The target, a putative transcriptional regulator: MENREENLVKKTCRELGITQKELAKKIGVPNGTVNRWASTDDIPKMTVLALKLLMENRELKTGIEYITKGFSIFSKHQQKATV

The starting minibinder, 94 residues long: SKAMMKIAKEYKENKEGMDSMFEDGSAESMKAQIKKMAKVTKDPKIKKAAEELLKEIEEAEKNGEISDKKMAKFLLRGIDVHNALMAAFEKAAQ

Computed backbone of the complex, before any changes:
């Protein structure tokens, strides 16, 4: 059974807190390109690597921010399944 | 105006070039797009950033095969140059 993995574009948008339109602007491609990647899961290798690094770099920079900010915010909104 | 129309055309063409670079994924396509950005910008800081990135890619090629991780880091810097160029185009259009 395959993992039910989320499409990488959708995962990237969720983790960065941006829409697919905003992702397209962020990486400099037309909206249709990102929409196609999200719907077909046919994502070029270089794009896969770039998206993973974008998420990794944000996680490293904002990890401390999430921990500090999360104690005050998550304690108020714990029931929203803040994964 | 004619100047604003030229800026809009360059804006669109650069986004299409970035799309092609992502689809192709080779060092050659990345270098080609970076050279284009260095040529079209009138901002010396952006031009310098593009030329430095191009030199680093060329040096990495001389040292052998570029690892996937290093290629992706070059791509992210290429995105930074692109974003700076787009911001400069948007400012010039105001």
């Amino acid at each position: 059974m395959e993992n039910r993995e989320e499409n990488l574009v959708k995962k990237t948008c969720r983790e960065l807190g941006i829409t697919q339109k905003e992702l397209a602007k962020k990486i400099g491609v037309p909206n249709g390109t990102v929409n196609r990647w999200a719907s077909t899961d046919d994502i070029p290798k270089m794009t896969v690597l770039a998206l993973k690094l974008l998420m990794e770099n944000r996680e490293l920079k904002t990890g401390i921010e999430y921990i500090t900010k999360g104690f005050s915010i998550f304690s108020k909104h714990q029931q929203k399944a803040t994964v | 105006s004619k100047a604003m129309m030229k800026i809009a055309k360059e804006y669109k063409e650069n986004k299409e070039g970035m799309d092609s670079m992502f689809e192709d994924g080779s060092a050659e396509s990345m270098k080609a797009q970076i050279k284009k950005m260095a040529k079209v910008t009138k901002d010396p800081k952006i031009k310098k950033a593009a030329e430095e990135l191009l030199k680093e890619i060329e040096e990495a090629e001389k040292n052998g095969e570029i690892s996937d991780k290093k290629m992706a880091k070059f791509l992210l810097r290429g995105i930074d140059v692109h974003n700076a160029l787009m911001a400069a185009f948007e400012k010039a259009a105001q």

The site combines a largely nonpolar patch around target Ile27, Val29, Pro30 and Trp37 with a helical face bearing Met46, Thr47, Leu49, Ala50, Leu53 and Leu54. Target Lys25, Lys26, Arg36 and Lys45 add positive charge. The binder meets this surface mainly through helices 1 and 4.

All structures and binding effects here come from computation, not from laboratory measurement. Each mutant is made from, and compared with, the best binder so far, called the parent sequence.

## Mutant 1

With isoleucine in place of Met18 and aspartate in place of Glu90, the predicted binding verdict is unfavorable. Met18 on helix 1 grazes target Ile27, Gly28 and Val29, and Glu90 on helix 4 just reaches target Lys25. The mutant cannot be placed reliably on the target, so its contacts offer no explanation.

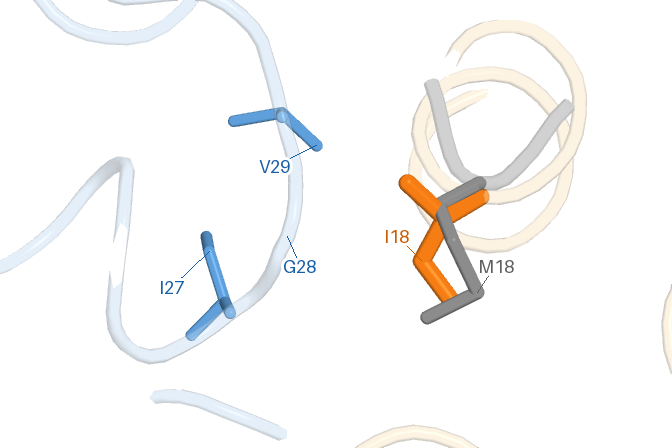
Isoleucine (orange) in place of Met18 (gray), overlaid on the parent's pose beside target Ile27, Gly28 and Val29 (blue). Throughout, dashed lines are the polar contacts of just the one model drawn; the discussion ignores those that don't recur across predictions.

## Mutant 2

The mutant with glutamine in place of Lys15 and lysine in place of Met71 is classified by prediction as affinity-enhancing. On helix 1, Gln15 rests against target Pro30, which the lysine only skims. On helix 4, either residue at 71 contacts target Met46. A shorter, neutral side chain may settle more easily on the proline ring, though neither mutation is tested alone. Both enter the parent sequence.

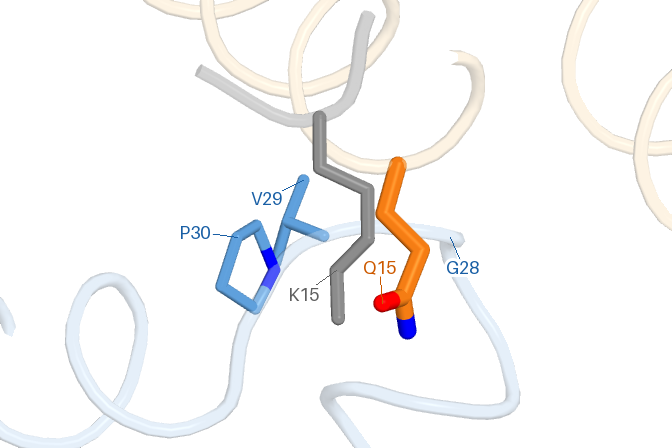
Glutamine in place of Lys15, with target Gly28, Val29 and Pro30.

## Mutant 3

The binder receives leucine in place of Phe22, and its modelled grip is thereby loosened. From helix 1, phenylalanine nestles among target Ile27, Val29, Trp37 and Thr47, while leucine only brushes them. Both are hydrophobic, so this pocket probably needs the reach and broad face of the ring. Phe22 stays.

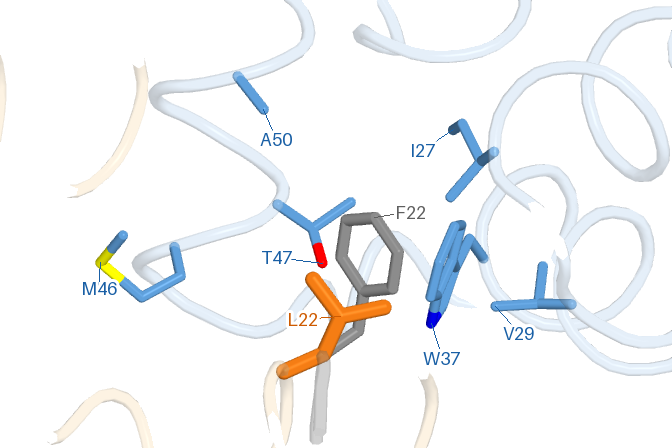
Leucine in place of Phe22, with target Ile27, Val29, Trp37 and Thr47.

## Mutant 4

The binder with aspartate in place of Asn83 is expected to bind about as avidly as the parent sequence. Asn83 on helix 4 hydrogen-bonds to the backbone of target Lys26. Aspartate, lacking the amide donor, only grazes target Lys25 and Lys26, and the binder shifts. Attraction to those lysines may offset the lost bond. The mutation is not kept.

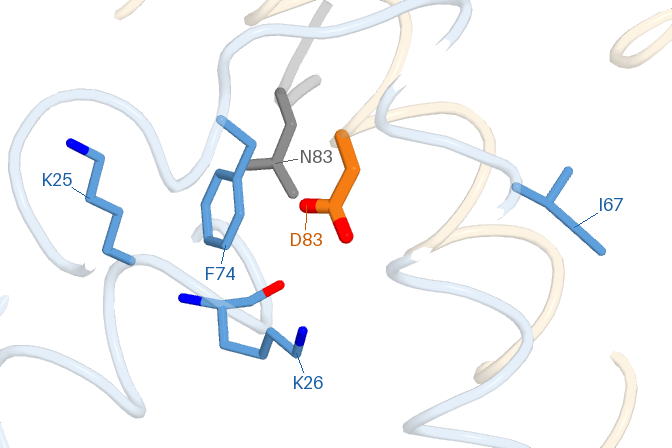
Aspartate in place of Asn83, with target Lys25 and Lys26.

## Mutant 5

For methionine in place of Gly25 and phenylalanine in place of Lys69, the computed verdict is unfavorable. Faint contacts become fuller: Met25, in a loop, lies against target Lys45 and Met46, and Phe69 on helix 4 meets target Leu53. The binder also shifts, so the added bulk or the loss of a flexible glycine may cost more than the packing gains. The parent sequence stands.

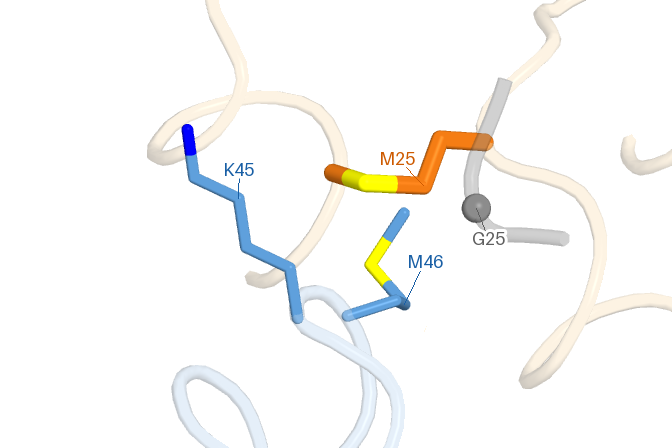
Methionine in place of Gly25, with target Lys45 and Met46.

## Mutant 6

Leucine in place of Ile79 with tryptophan in place of Asp80 is predicted to be strongly affinity-reducing. Both positions lie on helix 4. Leucine still touches target Ile27, while tryptophan finds no stable partner where aspartate skims target Tyr66 and Thr68 through Gly70. Altered branching or an unburied ring could be responsible, but the contacts do not settle it. Both are dropped.

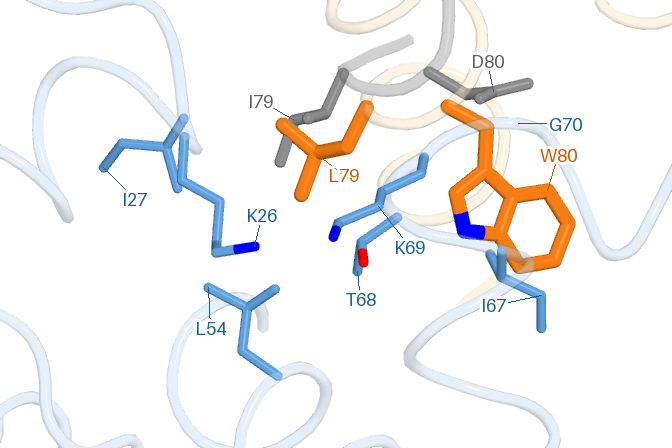
Leucine in place of Ile79 and tryptophan in place of Asp80, with target Ile27, Leu54 and Ile67 through Gly70.

## Mutant 7

The binder is altered by leucine in place of Asp19 and arginine in place of Lys36. Its predicted grip tightens. On helix 1, Leu19 gives up a hydrogen bond to target Thr33 but still covers Val29, Pro30 and Thr33, a mostly nonpolar surface that plausibly prefers leucine to a charge. Binder position 36, on helix 2, has no lasting target contact either way. Elsewhere, binder Met30 and Leu76 gain packing against target Met46 and Leu54, respectively. The mutations' effects are not separated, and both carry forward.

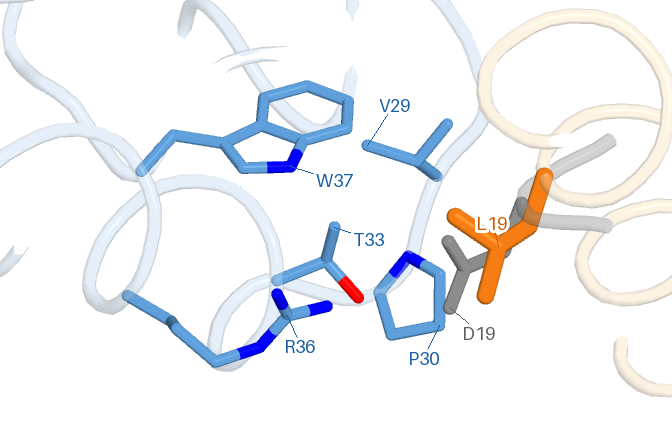
Leucine in place of Asp19, with target Val29, Pro30 and Thr33.

## Mutant 8

With isoleucine in place of both Phe22 and Asp68, the binder is expected to bind far less avidly than the parent sequence. Of the ring's target partners, Ile22 retains only Trp37. Ile68 on helix 4 lies against target Lys45, Met46 and Leu49 but cannot form aspartate's salt bridge to Lys45. Either loss may matter, and neither mutation is kept.

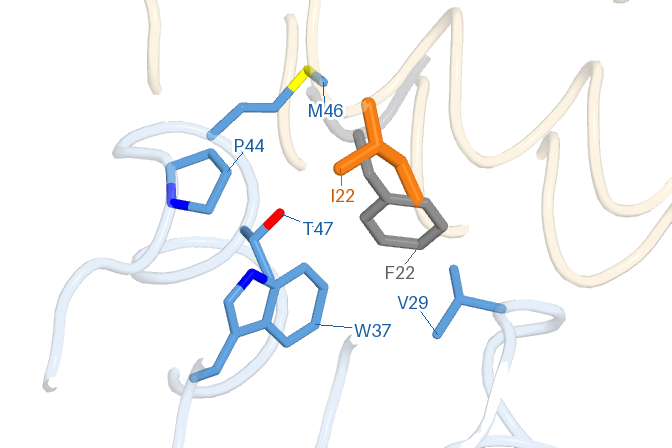
Isoleucine in place of Phe22, with the parent overlaid on the new pose near target Val29, Trp37 and Thr47.

## Mutant 9

Looking at leucine in place of both Gln15 and Met30, the predicted verdict is strongly unfavorable. In the parent sequence, Gln15 contacts target Pro30, and Met30 reaches from helix 2 to target Met46. No trustworthy placement emerges for the mutant, leaving the cause uncertain. The pair is discarded.

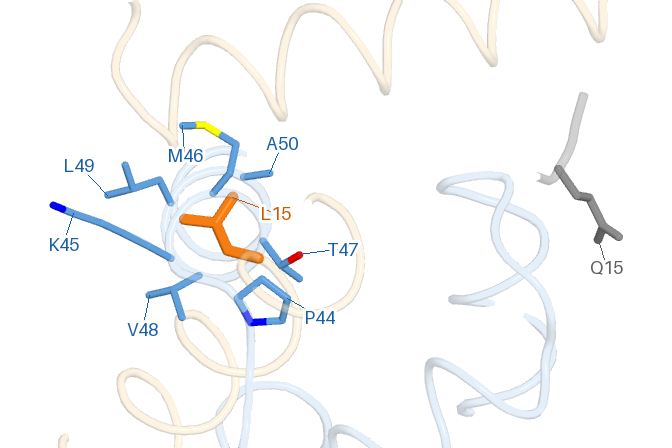
Leucine in place of Gln15, overlaid on the parent's pose, with target Pro44 through Ala50.

## Mutant 10

The mutant with valine in place of Leu76 is computed to be affinity-enhancing. Both side chains reach from helix 4 to target Ala50, Leu53 and Leu54, so the new contacts arise elsewhere. The backbone of binder Phe22 hydrogen-bonds to target Thr47, binder Asp68 meets target Met46, and binder Ile79 meets target Leu54. The smaller residue may let the whole binder seat more snugly. Val76 joins the parent sequence.

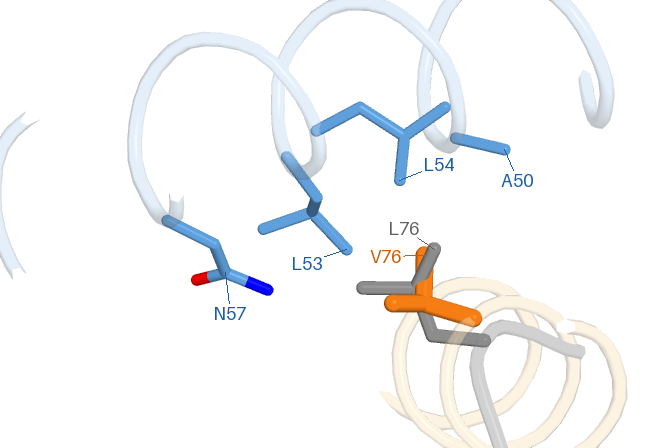
Valine in place of Leu76, with target Ala50, Leu53, Leu54 and Asn57.

## Mutant 11

The binder takes lysine in place of Ser20 and leucine in place of Phe22, and its modelled grip loosens greatly. Position 20 on helix 1 has no steady partner before or after. Leu22 preserves the backbone bond to target Thr47 but loses the ring's packing, and binder Leu19, Met30 and Ile79 also lose contacts. New ones from binder Gln15 and Lys73 apparently cannot compensate. Neither mutation carries forward.

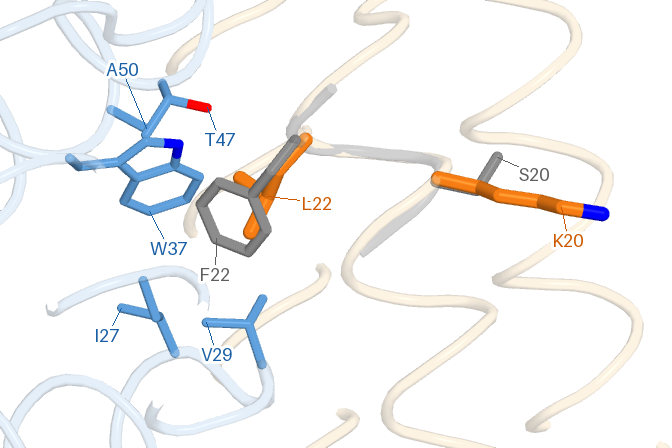
Leucine in place of Phe22 and lysine in place of Ser20, with target Ile27, Val29, Trp37 and Thr47.

## Mutant 12

The binder with glutamate in place of Met5 and leucine in place of Phe22 is predicted to bind much less avidly than the parent sequence. Neither residue at position 5, on helix 1, engages the target. Leu22 holds target Ile27 and the bond to Thr47 but no longer packs against Val29 or Trp37, again suggesting an underfilled pocket. The parent sequence is retained.

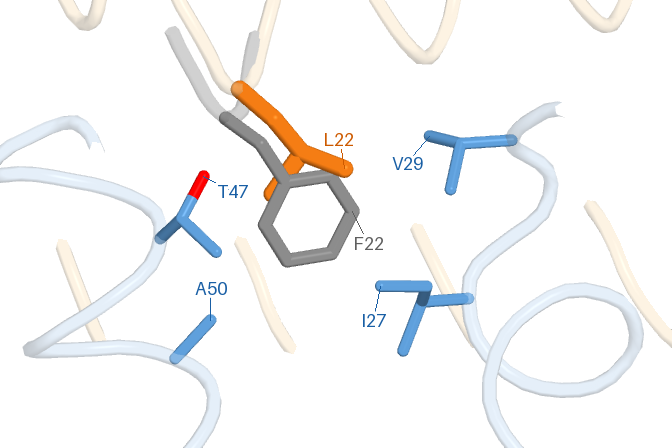
Leucine in place of Phe22, with the parent overlaid on the new pose near target Ile27, Val29 and Thr47.

## Mutant 13

For leucine in place of Phe22 and serine in place of Leu75, the computed verdict is strongly unfavorable. Packing at position 22 narrows to target Ile27. On helix 4, Leu75 covers target Ala50, whereas serine touches target Met46. A small polar group on this nonpolar face may compound the loss of the ring. Both mutations are set aside.

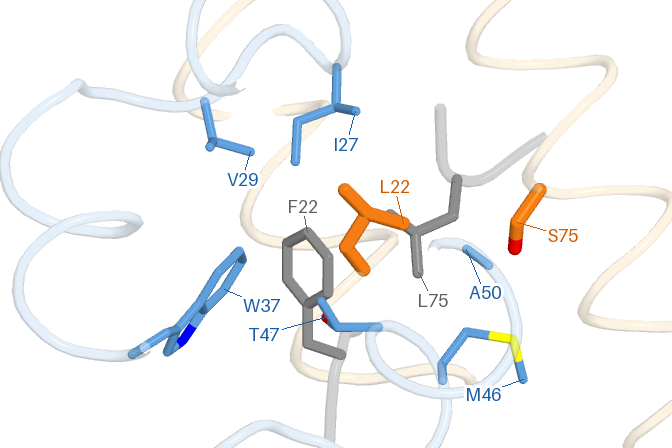
Leucine in place of Phe22 and serine in place of Leu75, with target Ile27, Trp37, Met46 and Ala50.

## Mutant 14

Leucine in place of both Phe22 and Ala93 is predicted to be strongly affinity-reducing. Position 93, at the end of helix 4, makes no lasting target contact with either side chain. Leu22 again packs only against target Ile27, while binder Met30 and Ile79 release target Met46 and Leu54, respectively. The missing ring is the likelier cause, and the pair is dropped.

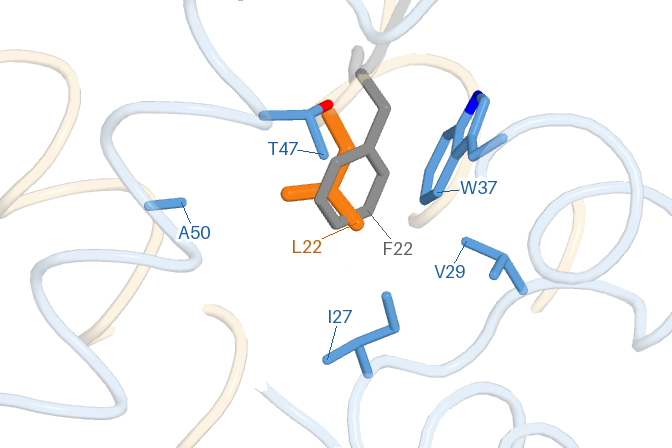
Leucine in place of Phe22, with target Ile27, Val29, Trp37 and Ala50.

## Mutant 15

The binder is altered by leucine in place of Phe22 and isoleucine in place of Val81. Its predicted grip is loosened. Position 81 on helix 4 has no stable target partner either way, and the ring's packing again shrinks to target Ile27. The contacts do not explain why the penalty is milder than in the other leucine pairings. The parent sequence is unchanged.

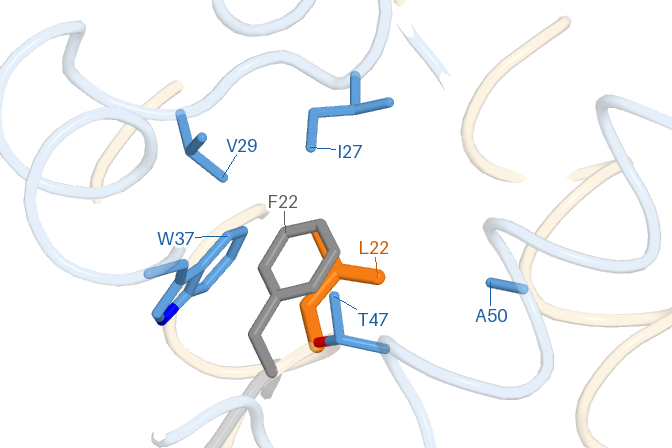
Leucine in place of Phe22, with target Ile27, Val29, Trp37 and Thr47.

## Mutant 16

With alanine in place of both Glu16 and Thr41, the binder is expected to bind about as avidly as the parent sequence. These positions, on helix 1 and in a loop, hold no steady target contact before or after. Binder His82 loses its hydrogen bond to the backbone of target Lys25, and binder Glu90 its salt bridge to that lysine, suggesting these links contribute little. Neither alanine is adopted.

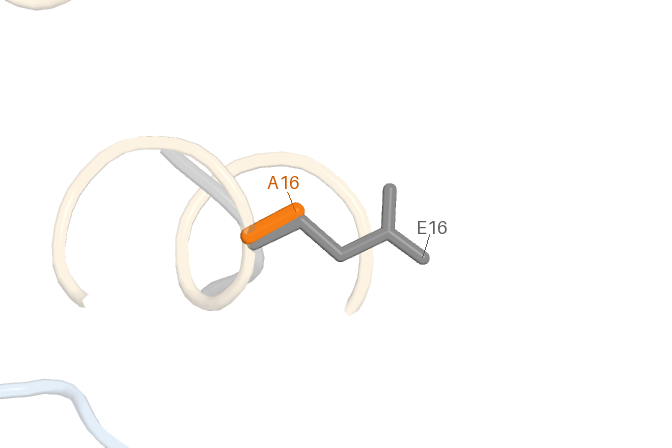
Alanine in place of Glu16, with no target residue near enough to draw.

## Mutant 17

Looking at leucine in place of Glu10 and alanine in place of Gly78, the predicted verdict is unfavorable. Neither position, on helices 1 and 4 respectively, engages the target in either form. Yet binder Phe22 loses its packing against target Trp37 and its bond to Thr47, and binder Met30 releases target Met46. The mutations may act indirectly, by changing how the binder's helices sit together. They are not kept.

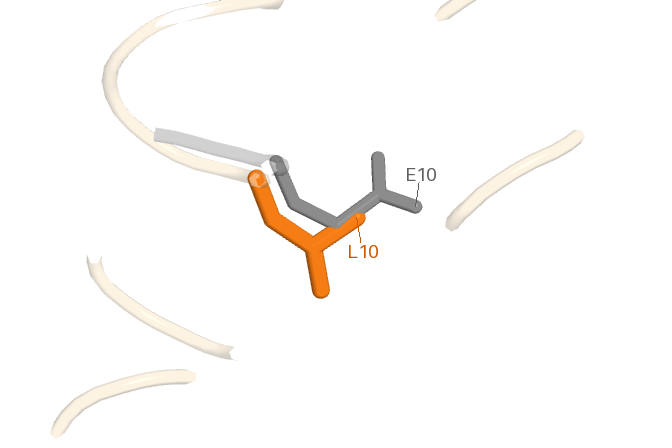
Leucine in place of Glu10, with the parent overlaid on the new pose and no target residue near enough to draw.

## The design and its interface

The best design overall is: SKAMMKIAKEYKENQEGMLSMFEDGSAESMKAQIKRMAKVTKDPKIKKAAEELLKEIEEAEKNGEISDKKKAKFLVRGIDVHNALMAAFEKAAQ

It carries Gln15, Leu19, Arg36, Lys71 and Val76. Its interface is confidently modelled, and it is predicted to bind far better than the starting sequence.

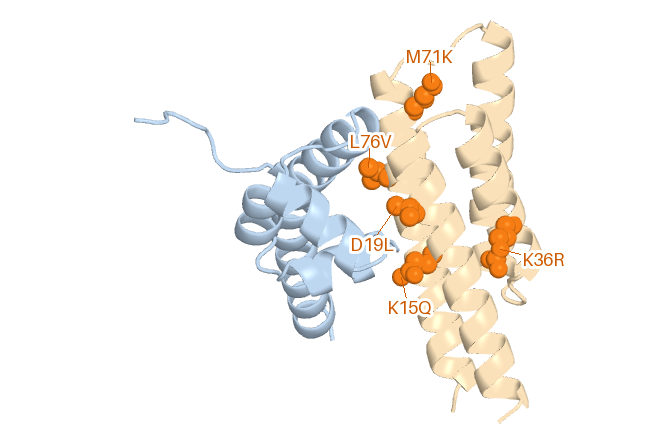
The final complex, with the target pale blue, the binder pale orange and the mutated side chains as orange spheres.

The predictions most clearly favor a large aromatic side chain at binder position 22, with phenylalanine spanning target Ile27, Val29, Trp37 and Thr47. Nearby, they favor neutral Gln15 and nonpolar Leu19 over target Val29 and Pro30, although each arrives with a second mutation. Against target Ala50, Leu53 and Leu54, they prefer compact valine at 76, flanked by hydrophobic Leu75 and Ile79. The favored design also surrounds target Met46 with binder Met30, Asp68 and Lys71, and pairs acidic Glu23 and Asp68 with target Arg36 and Lys45, respectively.

The predictions argue against replacing the ring at 22 with leucine or isoleucine. More tentatively, since the evidence comes from paired mutations, they disfavor extra bulk at binder positions 25, 69 and 80, a small polar residue at 75, and loss of the charge at 68. On this target they appear to reward side chains that let both main helices seat well together over those that merely add local contact.